The target is a competence protein from Bacillaceae, and the binder is a small helical protein designed to sit against it. Every structure and outcome described here is a computational estimate, not a measurement, and would need experiments to confirm it.

Target sequence: MKILENYKITTDTMALVEEYHQDYNSIIYDKNGTYYSKQTVRSLLNEACIERISTYDGRIKAVRQRFPYRKKTPLVICLQERICAFPTTSPDNYGCKWIFPYHLHMGTMKDGQLIASFKNGVQLTLSCSFYVFNRQRERTANCLNYFESNLSN
Starting design: MSKSFKILLKMLEYMKDLIKYMKKNPNIPDSKIFALKKFREKQVKIISSDDFDEDDEESVKDAIKNIQSFFYIIFAGSEILELFIEFLKRVM

Structure prediction before any mutation:
């Protein structure tokens, strides 16, 4: 299994999962395949922001200045490409997964567990409730719509 | 020292003891031992930083919940999770 060191978040990125493993620190779900990377989830997100002359923290703060989303704040990475993601739990909690909603098909409950299904058939088990999952989808869409409309002004 | 912060510190100390126990048990994968070690190291760093306020009840309770979440996820269906739950009954 190849372990990446320089993955870059693109429009193909579907989800990011943190892992405490000897050889890698993240699992990357991409349209083109599942990758394992030495990069952490936070560094992957921050590097994507740096490519747009910003930082993870800066973009989180911007969202919080316009929305009351103090916990599980969505991240808007690129308005032009519509790259954005939401965390399923607090980003500091183990088990937090970052979901890129463009690629989501639906969330379903199966045996008390939430399953996120992506448009390409990939499925992930999530540790958040169905309510939280749908709230996070709505919040992310609200952020995108707000910031896109402000660019035209 | 708050009661919640004392519990948090006891959880971190218990994790050290649990790692020693796990190393002696051949049925426990090395990957889970490594994950617990790395997770504990990160928690110790967070709690020891200048940014962590041990007097902020919400922050301390969030740290406790994060440890619980880790155990429920990593050790689901295992003896290790059962041991952790029994430990929690004793300290909470």
């Amino acid at each position: 299994m190849k372990i990446l060191e320089n993955y870059k978040i693109t429009t193909d990125t579907m989800a990011l999962v943190e892992e405490y493993h000897q050889d890698y620190n993240s699992i990357i779900y991409d349209k083109n395949g599942t990758y394992y990377s030495k990069q952490t989830v936070r560094s992957l997100l921050n590097e994507a922001c740096i490519e747009r002359i910003s930082t993870y923290d800066g973009r989180i703060k911007a969202v919080r200045q316009r929305f009351p989303y103090r916990k599980k704040t969505p991240l808007v990475i690129c308005l032009q490409e519509r790259i954005c993601a939401f965390p399923t739990t607090s980003p500091d909690n183990y088990g937090c997964k970052w979901i890129f909603p463009y690629h989501l098909h639906m969330g379903t409950m199966k045996d008390g567990q939430l399953i996120a299904s992506f448009k390409n058939g990939v499925q992930l088990t999530l540790s958040c409730s169905f309510y939280v999952f749908n709230r996070q989808r709505e919040r992310t869409a609200n952020c995108l719509n707000y910031f896109e409309s402000n660019l035209s002004n | 020292m708050s009661k919640s912060f004392k519990i948090l510190l006891k959880m971190l100390e218990y994790m050290k003891d649990l790692i020693k126990y796990m190393k002696k048990n051949p049925n426990i994968p090395d990957s889970k031992i490594f994950a617990l070690k790395k997770f504990r190291e990160k928690q110790v760093k967070i709690i020891s930083s200048d940014d962590f306020d041990e007097d902020d009840e919400e922050s301390v309770k969030d740290a406790i919940k994060n440890i619980q979440s880790f155990f429920y996820i990593i050790f689901a269906g295992s003896e290790i999770l059962e041991l952790f739950i029994e430990f929690l009954k004793r300290v909470m």

The starting design meets the target with two helices. On helix 2, F34 lies against the target's Y20, H21 and Q22, while K38 and F39 rest on Y20, and K42 pairs its charge with E18 and also touches Y20. On helix 3, N66 hydrogen-bonds to the backbone of D92 and Y94 and contacts N93, S69 hydrogen-bonds to the backbone of Y94, and F70 sits against Y20 and Y94. I73 and I74 also cover Y94, and E58 forms a salt bridge with K71. The surface is thus a mixture of exposed aromatic rings, loop backbone and scattered charges.

The first mutant combines K42R with N66K. In the starting design, K42 holds the salt bridge to E18 and N66 the hydrogen bonds to the D92–Y94 loop. The pair scores below the starting design, which remains the running best. The model gives no trustworthy placement for the new side chains. Arginine keeps the positive charge, whereas lysine swaps a compact amide for a long charged chain, which may suit the loop poorly; the two effects cannot be separated.

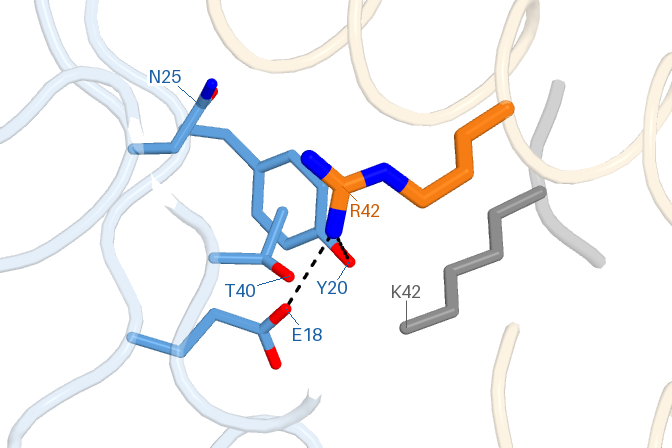
K42R, with the old side chain in gray, the new one in orange and the target's E18, Y20, N25 and T40 in blue. These views use one predicted model apiece and draw its polar contacts as dashes; the text follows the consensus of the predictions, so the two can differ.

S69T adds one methyl group on helix 3, where S69 hydrogen-bonds to the backbone of the target's Y94. By the score, the mutant is level with the running best, which stays as it is. T69 makes only slight contact with Y94, though I46 now reaches D92. The lost hydrogen bond and the new contact may roughly offset each other.

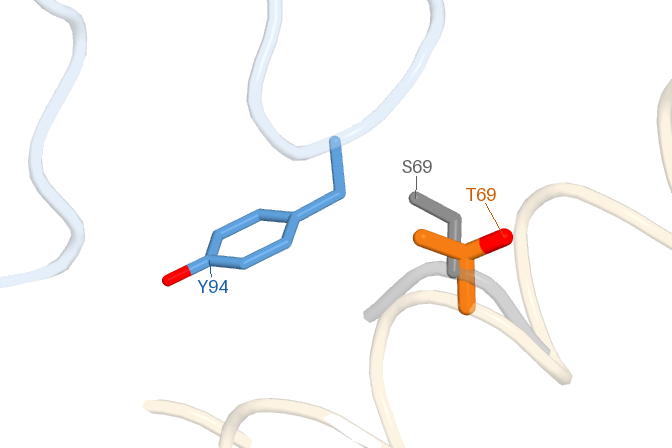
S69T beside the target's Y94.

The next mutant carries D30Y, F34E and I73V. D30 has no steady contact with the target, F34 covers Y20, H21 and Q22, and I73 lies on Y94. Predicted affinity decreases by a large margin, and the running best is kept. No reliable new contacts can be read. Replacing a greasy ring with a charged carboxylate at 34 is a plausible cause, but the three mutations were made together.

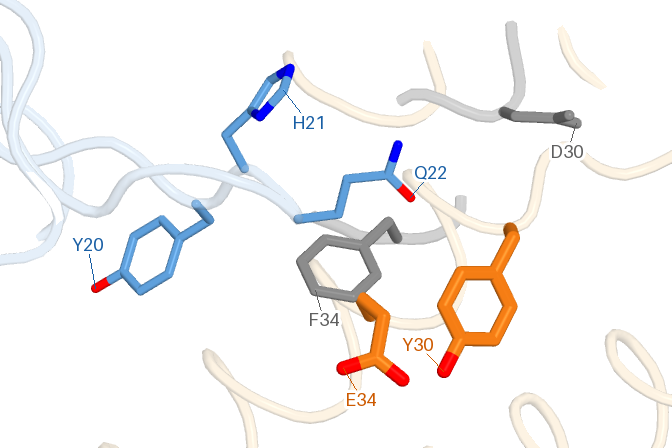
F34E and D30Y near the target's Y20, H21 and Q22.

K38Q, N66L and F70W change three contact residues: K38 on Y20, N66 on the D92–Y94 loop, and F70 between Y20 and Y94. This mutant is far inferior by the score, so nothing carries forward. Its interface is not modelled with confidence. Leucine cannot make the hydrogen bonds that N66 makes, which probably hurts, although the other two mutations may contribute.

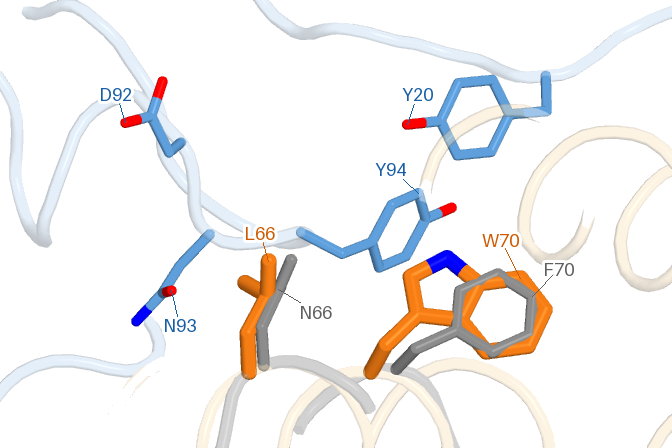
N66L and F70W, laid onto the earlier pose, with the target's Y20, D92, N93 and Y94.

N25D lies in a binder loop, where N25 has no steady contact with the target. The mutant scores about the same as the running best, which is unchanged. D25 makes no steady contact either, so a neutral result is unsurprising this far from the interface.

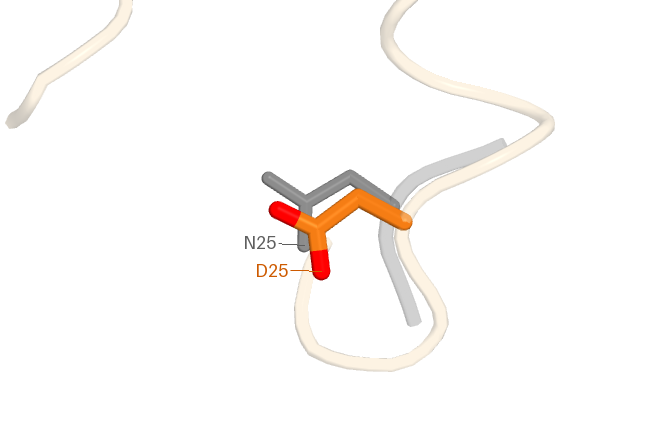
N25D in its binder loop, with no target residue close enough to be drawn.

F70E tests one position alone, replacing the ring that rests on the target's Y20 and Y94. It is predicted to weaken binding greatly, and the running best stands. The model no longer settles on a dependable interface. Because nothing else changes, the loss belongs to this mutation; a charged side chain is likely a poor substitute for a hydrophobic ring between two tyrosines.

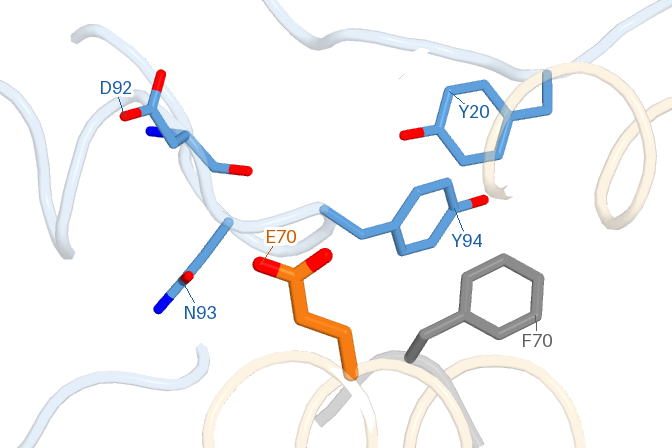
F70E near the target's Y20, D92, N93 and Y94.

A35I, F39Y and I73V come next. A35 only grazes Y20, F39 lies on that same tyrosine, and I73 covers Y94. The mutant ranks below the running best, though not drastically, and is set aside. Its contacts cannot be read with confidence. A bulkier residue at 35 or the added hydroxyl at 39 might disturb the fit around Y20, but this combination does not show which.

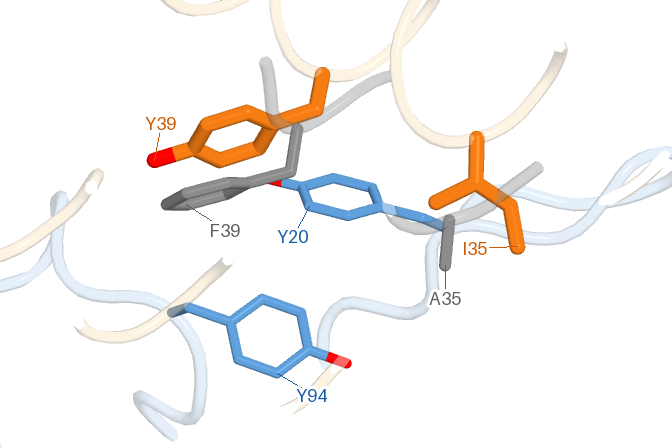
F39Y and A35I beside the target's Y20 and Y94.

D51K, E54P and I73A change two loop residues with no steady target contact and one helix residue that lies on Y94. Predicted affinity increases, and all three mutations pass into the new running best. K51 forms a salt bridge with the target's D57, and the smaller A73 still touches Y94. K38 now contacts H21 and hydrogen-bonds to its backbone, while F70 loses Y20. Exchanging an acid for a base near D57 is a sensible reason for the gain, but the credit remains shared.

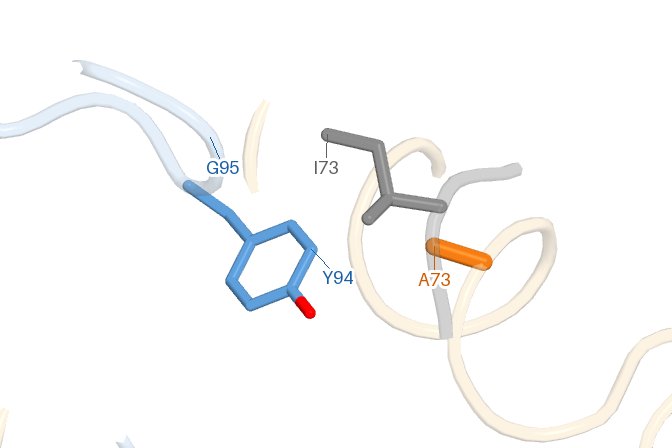
I73A near the target's Y94 and G95.

F34I and I74V trim two hydrophobic residues. In the running best, F34 touches Q22 and I74 touches Y94. The mutant scores above its parent and becomes the running best, with both mutations retained. I34 and V74 keep those same contacts, and K42 adds packing against E18. Smaller hydrophobic side chains seem sufficient at these two places, though neither is tested alone.

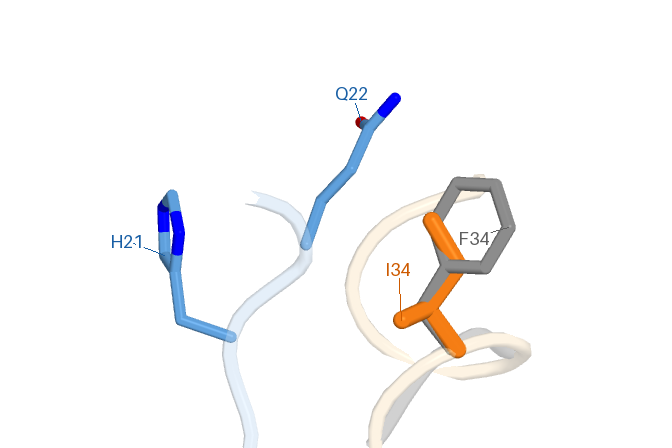
F34I near the target's H21 and Q22.

I34Q, K38M and F70T follow. I34 touches Q22 and F70 touches Y94; K38 contacts Y20 and H21 and hydrogen-bonds to the backbone of H21 and to the target's N25. The result is far below the running best, which holds. No new contacts can be trusted. Methionine lacks the charge and hydrogen-bonding ability of lysine, and threonine offers much less hydrophobic surface than phenylalanine, so either could contribute.

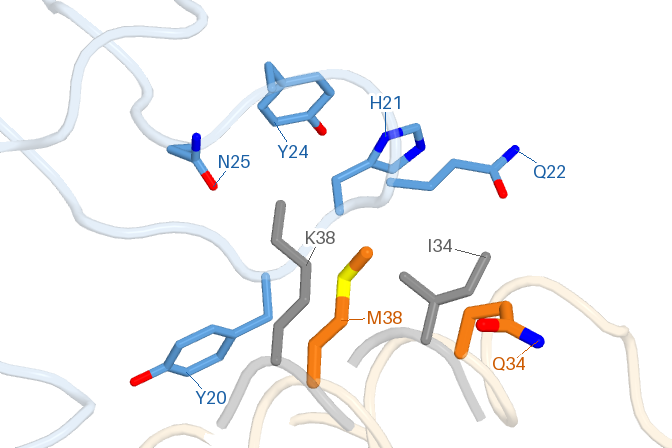
K38M and I34Q near the target's Y20, H21, Q22, Y24 and N25.

A35V and F39P alter neighbors on helix 2, A35 grazing Y20 and F39 lying against it. Binding is predicted to weaken severely, and the running best does not change. The mutant's interface is left unresolved. Proline tends to break a helix and also removes the aromatic ring, so it is the likelier culprit, but A35V is not ruled out.

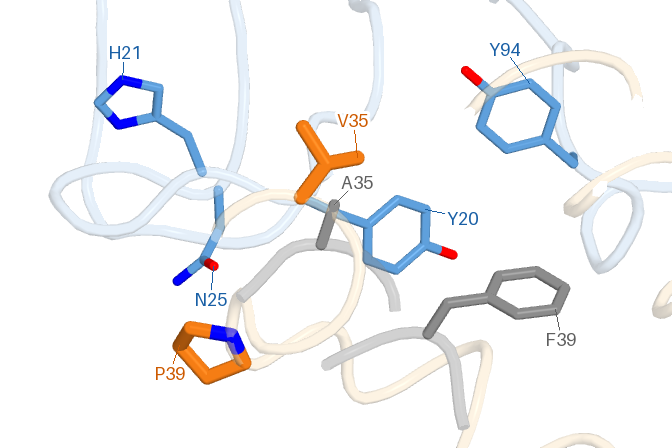
F39P and A35V, laid onto the earlier pose, with the target's Y20, H21, N25 and Y94.

K38R and K42S replace both lysines on helix 2: K38, with its contacts to Y20, H21 and N25, and K42, which packs on E18 and Y20 and pairs with E18. By the score this mutant is much inferior, and both lysines stay. The model supplies no firm new contacts. Serine is too short and uncharged to replace the salt bridge to E18, a likely part of the loss; the share due to K38R is unclear.

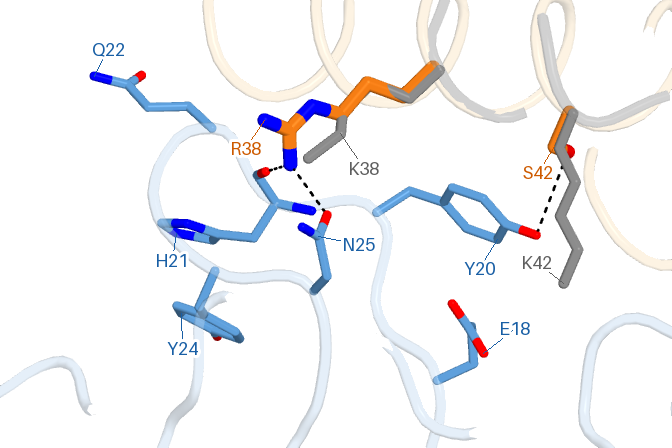
K38R and K42S near the target's E18, Y20, H21, Q22, Y24 and N25.

N66Q keeps the amide but lengthens the side chain by one carbon. N66 hydrogen-bonds to the backbone of D92 and Y94 and rests on N93. Alone, this modest mutation sends the score far below that of the running best, which is retained. The new contacts are uncertain. Since the chemical group is the same, the extra length probably spoils the fit against the loop.

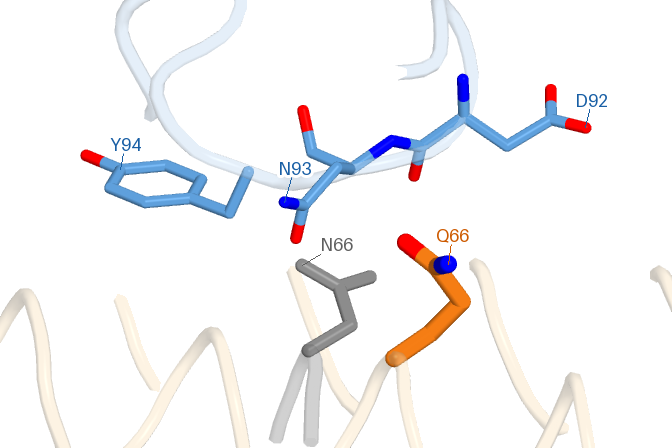
N66Q near the target's D92, N93 and Y94.

K38R returns, now joined by K51M. K38 touches Y20 and H21 and hydrogen-bonds to N25 and the H21 backbone, while K51 holds the salt bridge to D57. The pair falls far short of the running best, and neither mutation is kept. Again the contacts cannot be read. Methionine cannot pair with D57, and arginine's bulkier head may fit poorly at 38, but the two remain entangled.

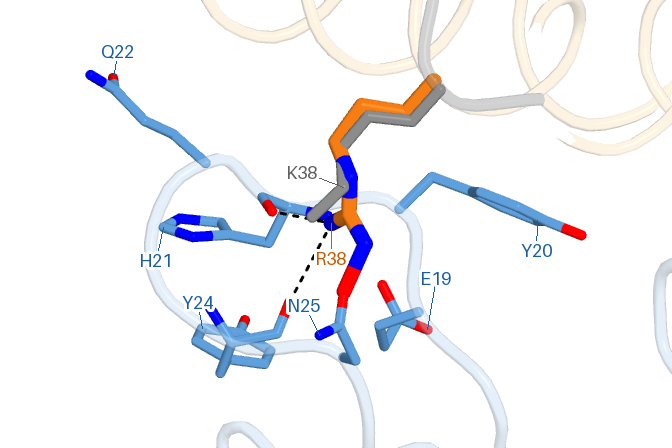
K38R near the target's E19, Y20, H21, Q22, Y24 and N25.

S69T is tried again, this time in the altered background, where S69 makes only light contact with Y94. The mutant is superior by the score, and T69 enters the running best. Its contact with Y94 is still light, so the listed contacts do not explain the gain. The same mutation was neutral in the starting design, which suggests that its value depends on its surroundings.

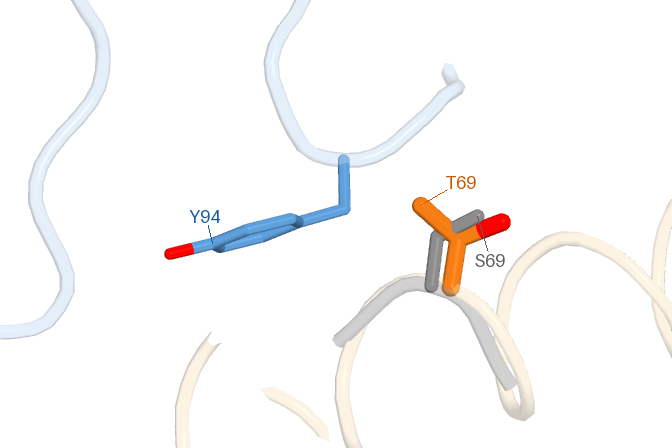
S69T beside the target's Y94, in the altered background.

F39G, K42R and N66Y are combined next. F39 lies against Y20 and Y94, K42 packs on E18 and Y20 and pairs with E18, and N66 holds the D92–Y94 loop. Predicted affinity drops sharply, so the running best stays. Yet contacts are plentiful: R42 keeps the salt bridge, Y66 hydrogen-bonds to E18 and Y20 and packs on D92, N93 and Y94, T69 hydrogen-bonds to the Y94 backbone, and F70 regains Y20. Against that, G39 barely meets Y20, I46 loses D92, and N66's backbone hydrogen bonds are gone. Losing the ring at 39 may outweigh the gains, though this is not isolated.

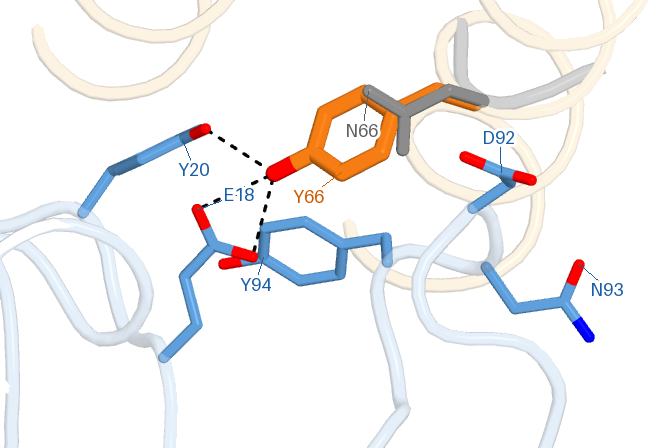
N66Y, with the old binder laid onto the new pose, near the target's E18, Y20, D92, N93 and Y94.

F39W and F70V enlarge one hydrophobic residue and shrink another. F39 rests on Y20 and Y94, and F70 on Y94. The mutant lands far below the running best, and both phenylalanines remain. W39 keeps those contacts and adds N93, while V70 still touches Y94. However, K42 loses its packing on E18, I46 loses D92, and N66 loses its hydrogen bond to the D92 backbone. The larger ring may shift the surrounding fit, but the contacts alone do not account for so large a drop.

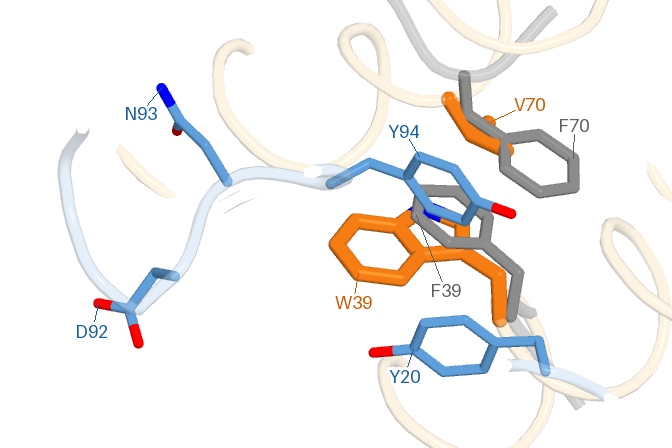
F39W and F70V near the target's Y20, D92, N93 and Y94.

The overall best is therefore the design that took up S69T, together with F34I, D51K, E54P, I73A and I74V. It scores far above the starting design, and its interface is modelled with confidence.

Best design: MSKSFKILLKMLEYMKDLIKYMKKNPNIPDSKIIALKKFREKQVKIISSDKFDPDDEESVKDAIKNIQTFFYAVFAGSEILELFIEFLKRVM

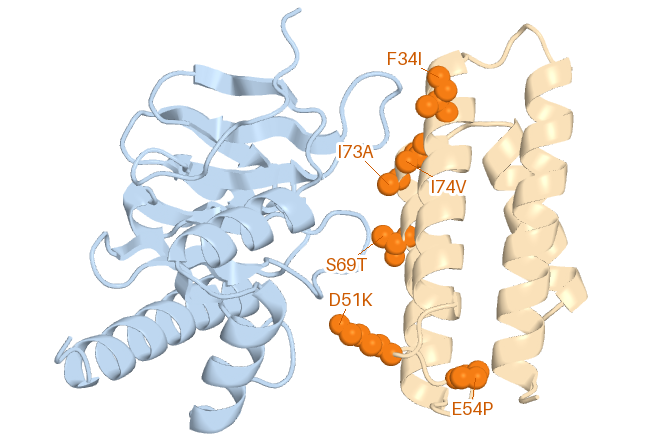
The whole complex, with the target in pale blue, the binder in pale orange and the side chains that differ from the start as orange spheres.

Taken together, the predictions favor a binder that covers the target's Y20 and Y94 with hydrophobic side chains while meeting its loop backbone and acidic residues precisely. Position 66 wants asparagine: the longer glutamine fails alone, and lysine, leucine and tyrosine fail in company. Position 70 wants phenylalanine; glutamate there is clearly harmful, while tryptophan, threonine and valine appear only in losing combinations. Phenylalanine also looks best at 39, where tyrosine, proline, glycine and tryptophan all accompany losses. Lysine is favored at 38, near Y20, H21 and N25, and at 42, facing E18, although no replacement at either was tested alone. A lysine at 51 can pair with D57. Smaller hydrophobic residues are acceptable at 34, 73 and 74, and threonine at 69 helps only in the improved background. The things to avoid are an acidic group at 70, a longer amide at 66 and, more tentatively, polar or charged residues at 34, bulk at 35 and a helix breaker at 39. Extra contacts are no guarantee either, since some mutants that gain them still score far worse.